The target is the bacterial polar-differentiation response regulator DivK.

Target sequence: MAKILIVEDTPANMRLLIVILEKAGHRLLLAPVASEGILIAQQEQPDLILMDVQLPGMNGLEATRLLKADPVTQGIPVIAITAFAMSGDKEYFINAGCDGYLAKPIRYKELLAAVENALKK

Starting antibody Fv, numbered sequentially along each chain: VH: QVQLQQSGTELKKPGASVKISCKATGYDIADYIMEWIKQRPGHGLEWIGEIFPLIDYINYNENFKGKATFTANTSSNTVYMQLSSLTSEDSAVYYCARLNHDDSERYWGQGTLVTVSA VL: DIVMTQSQKFMSTSVGDRVSVTCKASQNVYNFLAWYQEKPGQSPKTLIYSASNRASGVPDRFTGSASGTDFTLTITNVQSEDLAEYFCQQLFKTPYTFGGGTKLEIK

Here is the predicted structure of the unmutated complex.
Amino acid sequence: MAKILIVEDTPANMRLLIVILEKAGHRLLLAPVASEGILIAQQEQPDLILMDVQLPGMNGLEATRLLKADPVTQGIPVIAITAFAMSGDKEYFINAGCDGYLAKPIRYKELLAAVENALKK
Amino acid sequence: QVQLQQSGTELKKPGASVKISCKATGYDIADYIMEWIKQRPGHGLEWIGEIFPLIDYINYNENFKGKATFTANTSSNTVYMQLSSLTSEDSAVYYCARLNHDDSERYWGQGTLVTVSA
Amino acid sequence: DIVMTQSQKFMSTSVGDRVSVTCKASQNVYNFLAWYQEKPGQSPKTLIYSASNRASGVPDRFTGSASGTDFTLTITNVQSEDLAEYFCQQLFKTPYTFGGGTKLEIK
């Protein structure tokens, strides 16, 4: 059981993530807006952040860079969630400081495996 | 092509139960969240709850806990809702609907009319 | 529960007009709002998702907008086939509640 922050602005994507992760026994924090996600991460200190890359305004990679630059949140693992699955996209995720990534559409086994791997120290 | 076909009109006495079916074609019910919605004349729409068969997830609106029970039969590709201890307030049209993995498309059943009268 | 309020139960308009259907949330639901159209004798159909995005096949004369917790469905150049009831639904927190509906009549 972990405290997981989900940063996602699409209702269907958020709903799917909630359903899968609640069934797995995780406690969830929800942020449809990246700037609010950063504040929640600072205040609540989740064990993991799921970050949708394609967000309006501040995109998810920019938000990840901010989280990794801040001593308060830099230790929190971040899994990027993206519609992009091209090989060049992996370098962008690594350079932003992401600890993993998942391609949409989200498969429940892949999500749970990525979460488990990111929660290992 | 995705379609949701619901069972037909039900006429019931108070205290009885009813089981409404929602048969899916064009996709596997295991892979998608299905929801149920109640529509009473003059009372609008109420979300009853949701089921995700792949992971055995069910969530009921608190107002329908004890009233509604969701089940799924993946071999017949059908989701069911049973309503128990029927009263006149249960008289409504009931819809199943599939929520897509994105919001751009939703599929609704044709609705099932349930009438509860003495 | 999040309460969704559609203050106008009935609206009357004419072909070619512009109408706005409003919906207010009792708390912040961000862009997690959908608009549905229910024509007489038909199942509801999604018009707008994520507050402002048109669903597949929906004419561009339907637009959704938001200001805080106030949501608006605007129909321009109203057509006779727009005779329907229009509902909003929040999709942020369960139970995913609906507005009470607005019946649009076309003269």

All structures and effects described here come from computed predictions, not from measurements.

The first step makes heavy H101Q, light T94V and light Y96W, and predicted affinity rises over the starting design. Heavy His101 only grazes target Ala12 and Asn13, whereas glutamine packs against the first and hydrogen-bonds to the second. Light Val94 joins the ring at light 96, now tryptophan, against target Arg15, although heavy Glu35 loses its salt bridge to that arginine. The new contacts plausibly outweigh the loss, and all three substitutions enter the baseline.

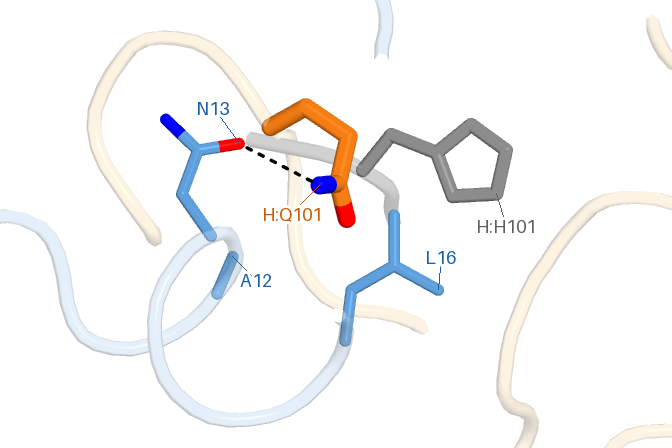
Heavy H101Q beside target Ala12, Asn13 and Leu16, with the old side chain gray, the new one orange and target residues blue. Each close-up shows one of several predicted models, with close polar atoms joined by dashes; the text follows the consensus of the predictions, so the two can differ.

Next come heavy I55A, heavy D56T and light F92S, whose interface is likely far worse than the baseline's. Heavy Ile55 lies against target Val19, Lys23 and Tyr108; alanine keeps only the Tyr108 packing and a backbone hydrogen bond to Lys23. Light Ser92 gives up the phenylalanine's contact with target Pro32. A backbone hydrogen bond from heavy Thr56 to target Lys23 apparently cannot repay the lost nonpolar surface.

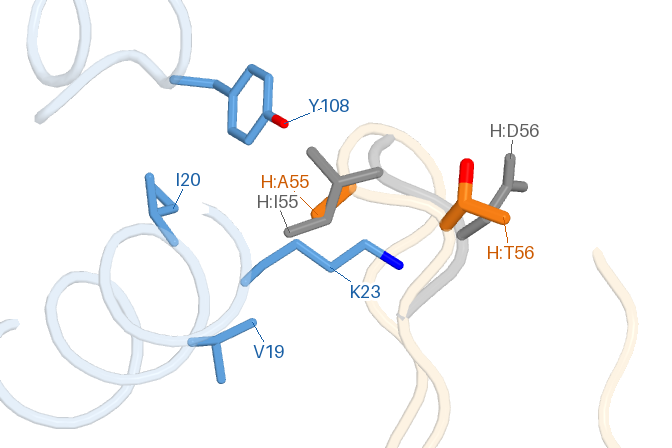
Heavy I55A and D56T with target Val19, Ile20, Lys23 and Tyr108.

When heavy I55W, heavy Y57F and light N31R are applied, binding is expected to weaken sharply. Heavy Trp55 reaches target Ile20 and Leu112 but leaves Val19, as does heavy Ile33. Heavy Phe57 lacks the hydroxyl that bonded to target Arg15, and light Arg31 finds no stable partner. The bulky tryptophan may disturb the fit along the target helix.

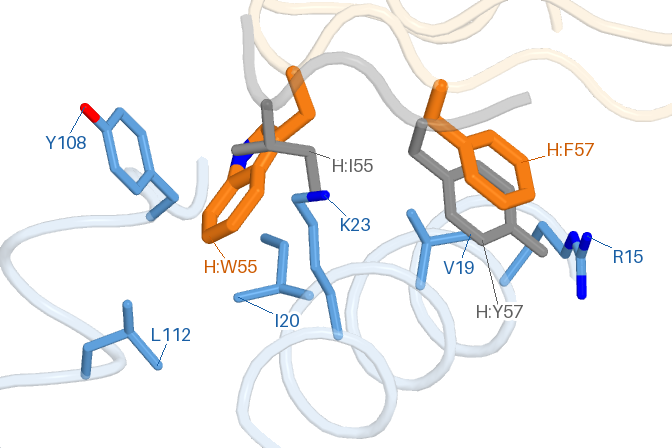
Heavy I55W and Y57F with target Arg15, Val19, Ile20 and Leu112.

With heavy D31E, heavy F52L and light F92W in place, the binder is predicted to roughly match the baseline, which stays. The longer heavy Glu31 forms a salt bridge with target Arg107, and light Trp92 covers target Leu30 as well as Pro32. Heavy Leu52, however, keeps only Leu16 of the phenylalanine's target partners, losing Val19 and Ile20. Gains and losses may cancel.

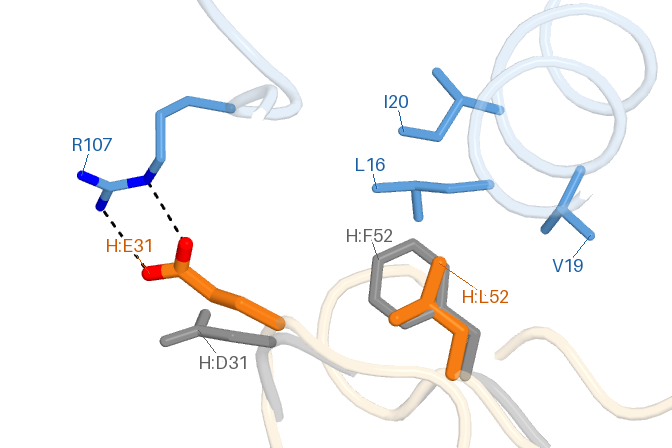
Heavy F52L and D31E with target Leu16, Val19, Ile20 and Arg107.

Judged against the baseline, heavy E50Q, light N31W and light F32D diminish predicted binding. Neutral heavy Gln50 loses the salt bridge to target Arg15. Light Asp32 forms its own, but of the phenylalanine's packing against target Asp9, Pro11, Met14 and Pro32 it retains only Pro11. Light Trp31 covers much of that patch, and the pose shifts. The original placement of acid and ring seems to fit better.

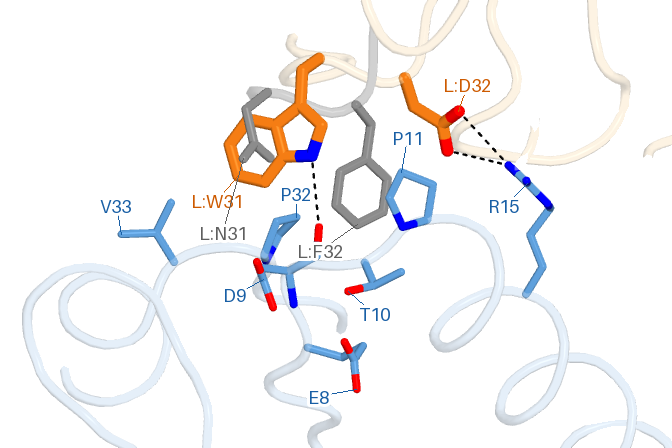
Light F32D and N31W with target Asp9, Pro11, Arg15 and Pro32.

The variant with heavy D56E, heavy N59Y and light L91N has lower predicted affinity than the baseline. Neither heavy position makes much contact before or after, and light Asn91 meets target Pro11 just as leucine does, so the direct contacts explain little. An amide may suit the nonpolar proline less well, and heavy Gln101 also loses its Ala12 packing and Asn13 hydrogen bond on the target.

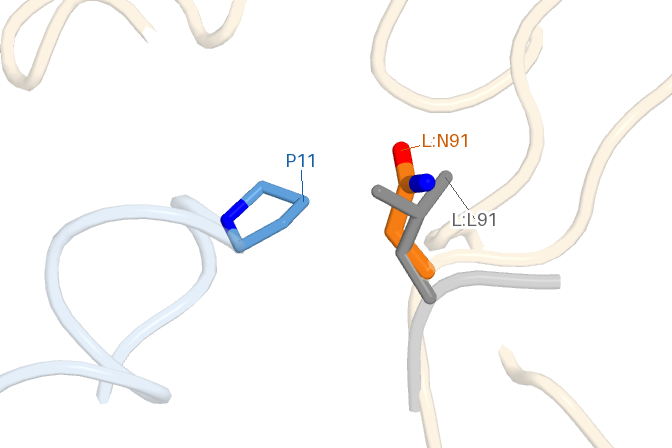
Light L91N with target Pro11.

For heavy Y57H, heavy D103N and light F92W, the modelled interface is likely better than the baseline's. The larger ring of light Trp92 again adds target Leu30 to Pro32. Heavy His57 stays against target Val19 without the tyrosine's hydrogen bond to Arg15, and heavy Asn103 merely brushes target Thr10. Wider packing by the tryptophan is a plausible cause, but it is not isolated, and its earlier combination brought no net gain. All three substitutions are carried forward.

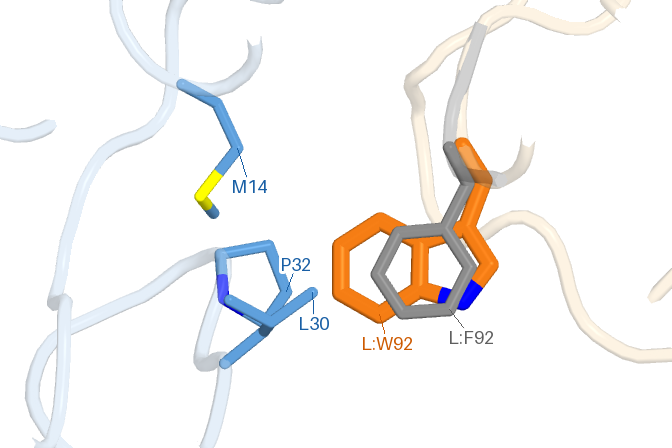
Light F92W with target Met14, Leu30 and Pro32.

When heavy L54G, heavy D102E and light K93S are applied, predicted binding stays about level with the new baseline, and none is kept. Heavy Gly54 exchanges leucine's packing against target Tyr108 for a backbone hydrogen bond, while heavy Phe52 takes up contact with that ring, which may compensate. Heavy 102 still only skims target Thr10, and light 93 remains out of steady contact.

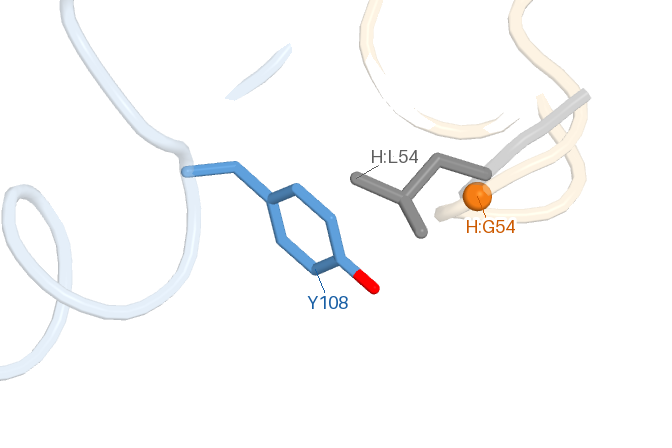
Heavy L54G with target Tyr108.

With heavy D31E, L54G and D102E in place, the binder is expected to perform much like the baseline, which is retained. Heavy Gly54 makes the same exchange, and this time heavy Glu31 rests against target Tyr108 instead of pairing with Arg107. Heavy Tyr32 gains contacts with target Leu16 and the Ile106 backbone. This edge of the interface seems to accept several arrangements about equally.

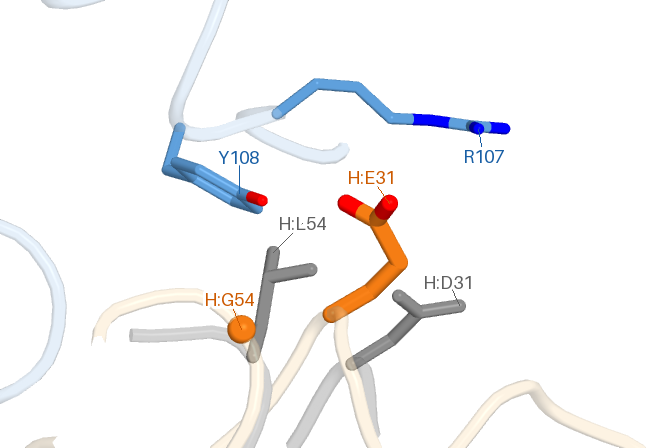
Heavy D31E and L54G with target Arg107 and Tyr108.

Against the baseline, heavy I33R, heavy L54I and light V94S greatly reduce predicted binding. Heavy Ile33 spans target Arg15, Leu16 and Val19; arginine abandons the two hydrophobic residues and brings a positive charge close to Arg15. Light Ser94 nearly loses that same target residue, while heavy Ile54 preserves the contact with target Tyr108. Repulsion and lost packing are the likely costs.

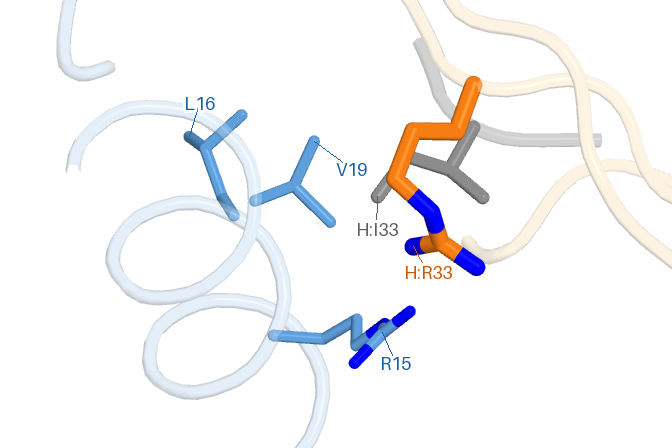
Heavy I33R with target Arg15, Leu16 and Val19.

The next step combines heavy D31E, F52L and L54G; computed affinity is about unchanged, so the baseline stands. Heavy Glu31 now engages both target Arg107, through a salt bridge, and Tyr108, to which heavy Gly54 also bonds. Heavy Leu52 touches target Val19 in place of Leu16 and Ile20. The added polar contacts may only offset the smaller hydrophobic footprint.

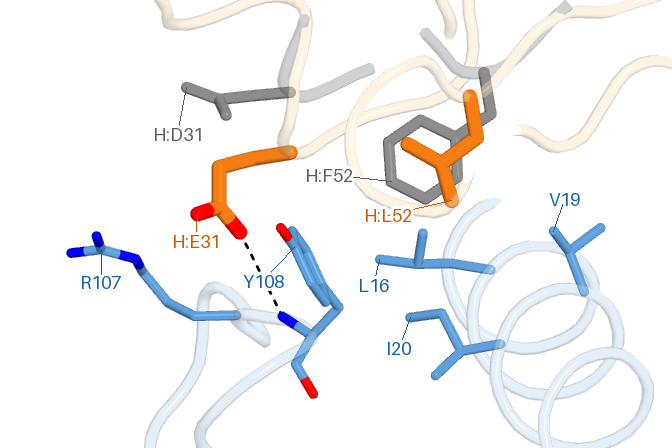
Heavy F52L and D31E with target Leu16, Val19, Ile20, Arg107 and Tyr108.

The interface modelled for heavy F52Y, L99F and N100P is likely worse than the baseline's. Heavy Tyr52 adds target Val19, and heavy Phe99 adds target Arg15 to Ala12. Yet heavy Ile33 comes away from target Arg15 and Leu16, and heavy Gln101 loses its bond to the target Ala12 backbone. Extra bulk, or the rigid proline, which itself hardly meets the target, may displace these neighbours.

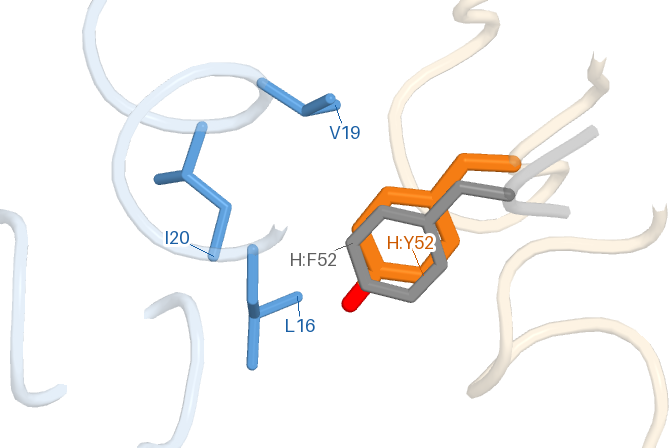
Heavy F52Y with target Leu16, Val19 and Ile20.

When heavy F52H, heavy L54V and light V94A are applied, the predicted hold on the target weakens greatly. The smaller, more polar heavy His52 loses the packing against target Leu16 and Ile20, though heavy Val54 still meets target Tyr108. Light Ala94 falls short of target Arg15, which regains heavy Glu35 as a partner but also lies near the like charge of heavy Arg106. Thinner packing and repulsion could both contribute.

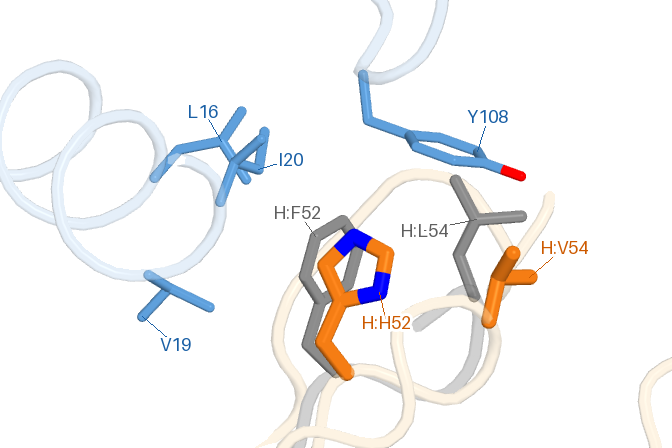
Heavy F52H and L54V with target Leu16, Val19, Ile20 and Tyr108.

With heavy D31L, heavy E50W and light W92M in place, the binder is predicted to fall far below the baseline. No reliable bound arrangement emerges, so the new contacts are unknown. The substitutions remove the acid that pairs with target Arg15 and the ring that covers target Leu30 and Pro32, and either loss might matter.

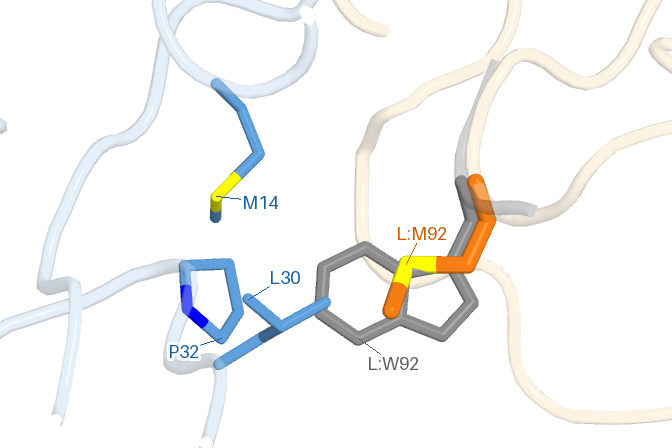
Light W92M, laid onto the baseline's pose, with target Met14, Leu30 and Pro32.

Judged against the baseline, heavy I33D, light Y30F and light W96F give weaker predicted binding. The two new phenylalanines keep their predecessors' contacts with target Pro32 and Arg15, respectively. Heavy Asp33, despite its complementary charge, scarcely reaches target Arg15 and loses Leu16 and Val19, while heavy Gln101 loses hydrogen bonds to target Ala12 and Asn13. Together with the arginine variant, this suggests that heavy 33 needs nonpolar packing more than either charge.

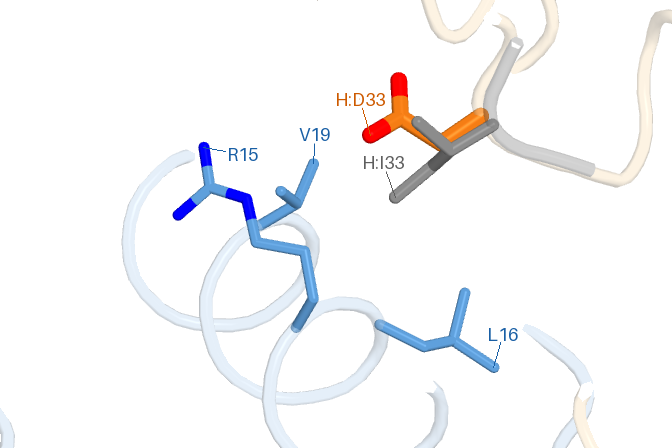
Heavy I33D with target Arg15, Leu16 and Val19.

The best design is the baseline set at the seventh step, carrying heavy Y57H, H101Q and D103N with light F92W, T94V and Y96W. It is predicted to bind far better than the starting design, and its interface is modelled with confidence.

Final sequence: VH: QVQLQQSGTELKKPGASVKISCKATGYDIADYIMEWIKQRPGHGLEWIGEIFPLIDHINYNENFKGKATFTANTSSNTVYMQLSSLTSEDSAVYYCARLNQDNSERYWGQGTLVTVSA VL: DIVMTQSQKFMSTSVGDRVSVTCKASQNVYNFLAWYQEKPGQSPKTLIYSASNRASGVPDRFTGSASGTDFTLTITNVQSEDLAEYFCQQLWKVPWTFGGGTKLEIK

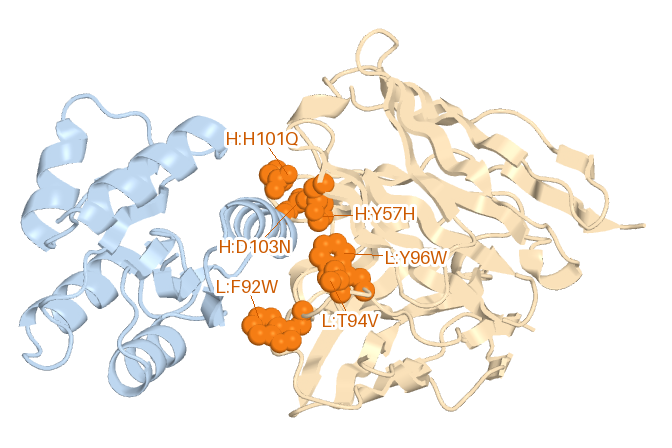
The final complex, with the target pale blue, the binder pale orange and side chains that differ from the start as orange spheres.

The predictions favor a binder that surrounds target Arg15 with an acid at heavy 50 and nonpolar side chains such as heavy Ile33, light Val94 and light Trp96. Further along that helix, target Leu16, Val19 and Ile20 suit hydrophobic partners such as heavy Phe52 and Ile55. Target Pro11, Leu30 and Pro32 are well covered by light Phe32, Leu91 and Trp92, while target Ala12 and Asn13 suit a hydrogen-bonding residue such as heavy Gln101. There is more latitude near target Arg107 and Tyr108, where glutamate at heavy 31 and glycine at heavy 54 are tolerated.

Because every step changes several residues, these preferences remain inferences. The predictions argue against a charge at heavy 33, loss of the acid at heavy 50, a much smaller or larger side chain at heavy 55, and shrinking light 94. They also disfavor polar replacements at heavy 52 and at light 32, 91 and 92.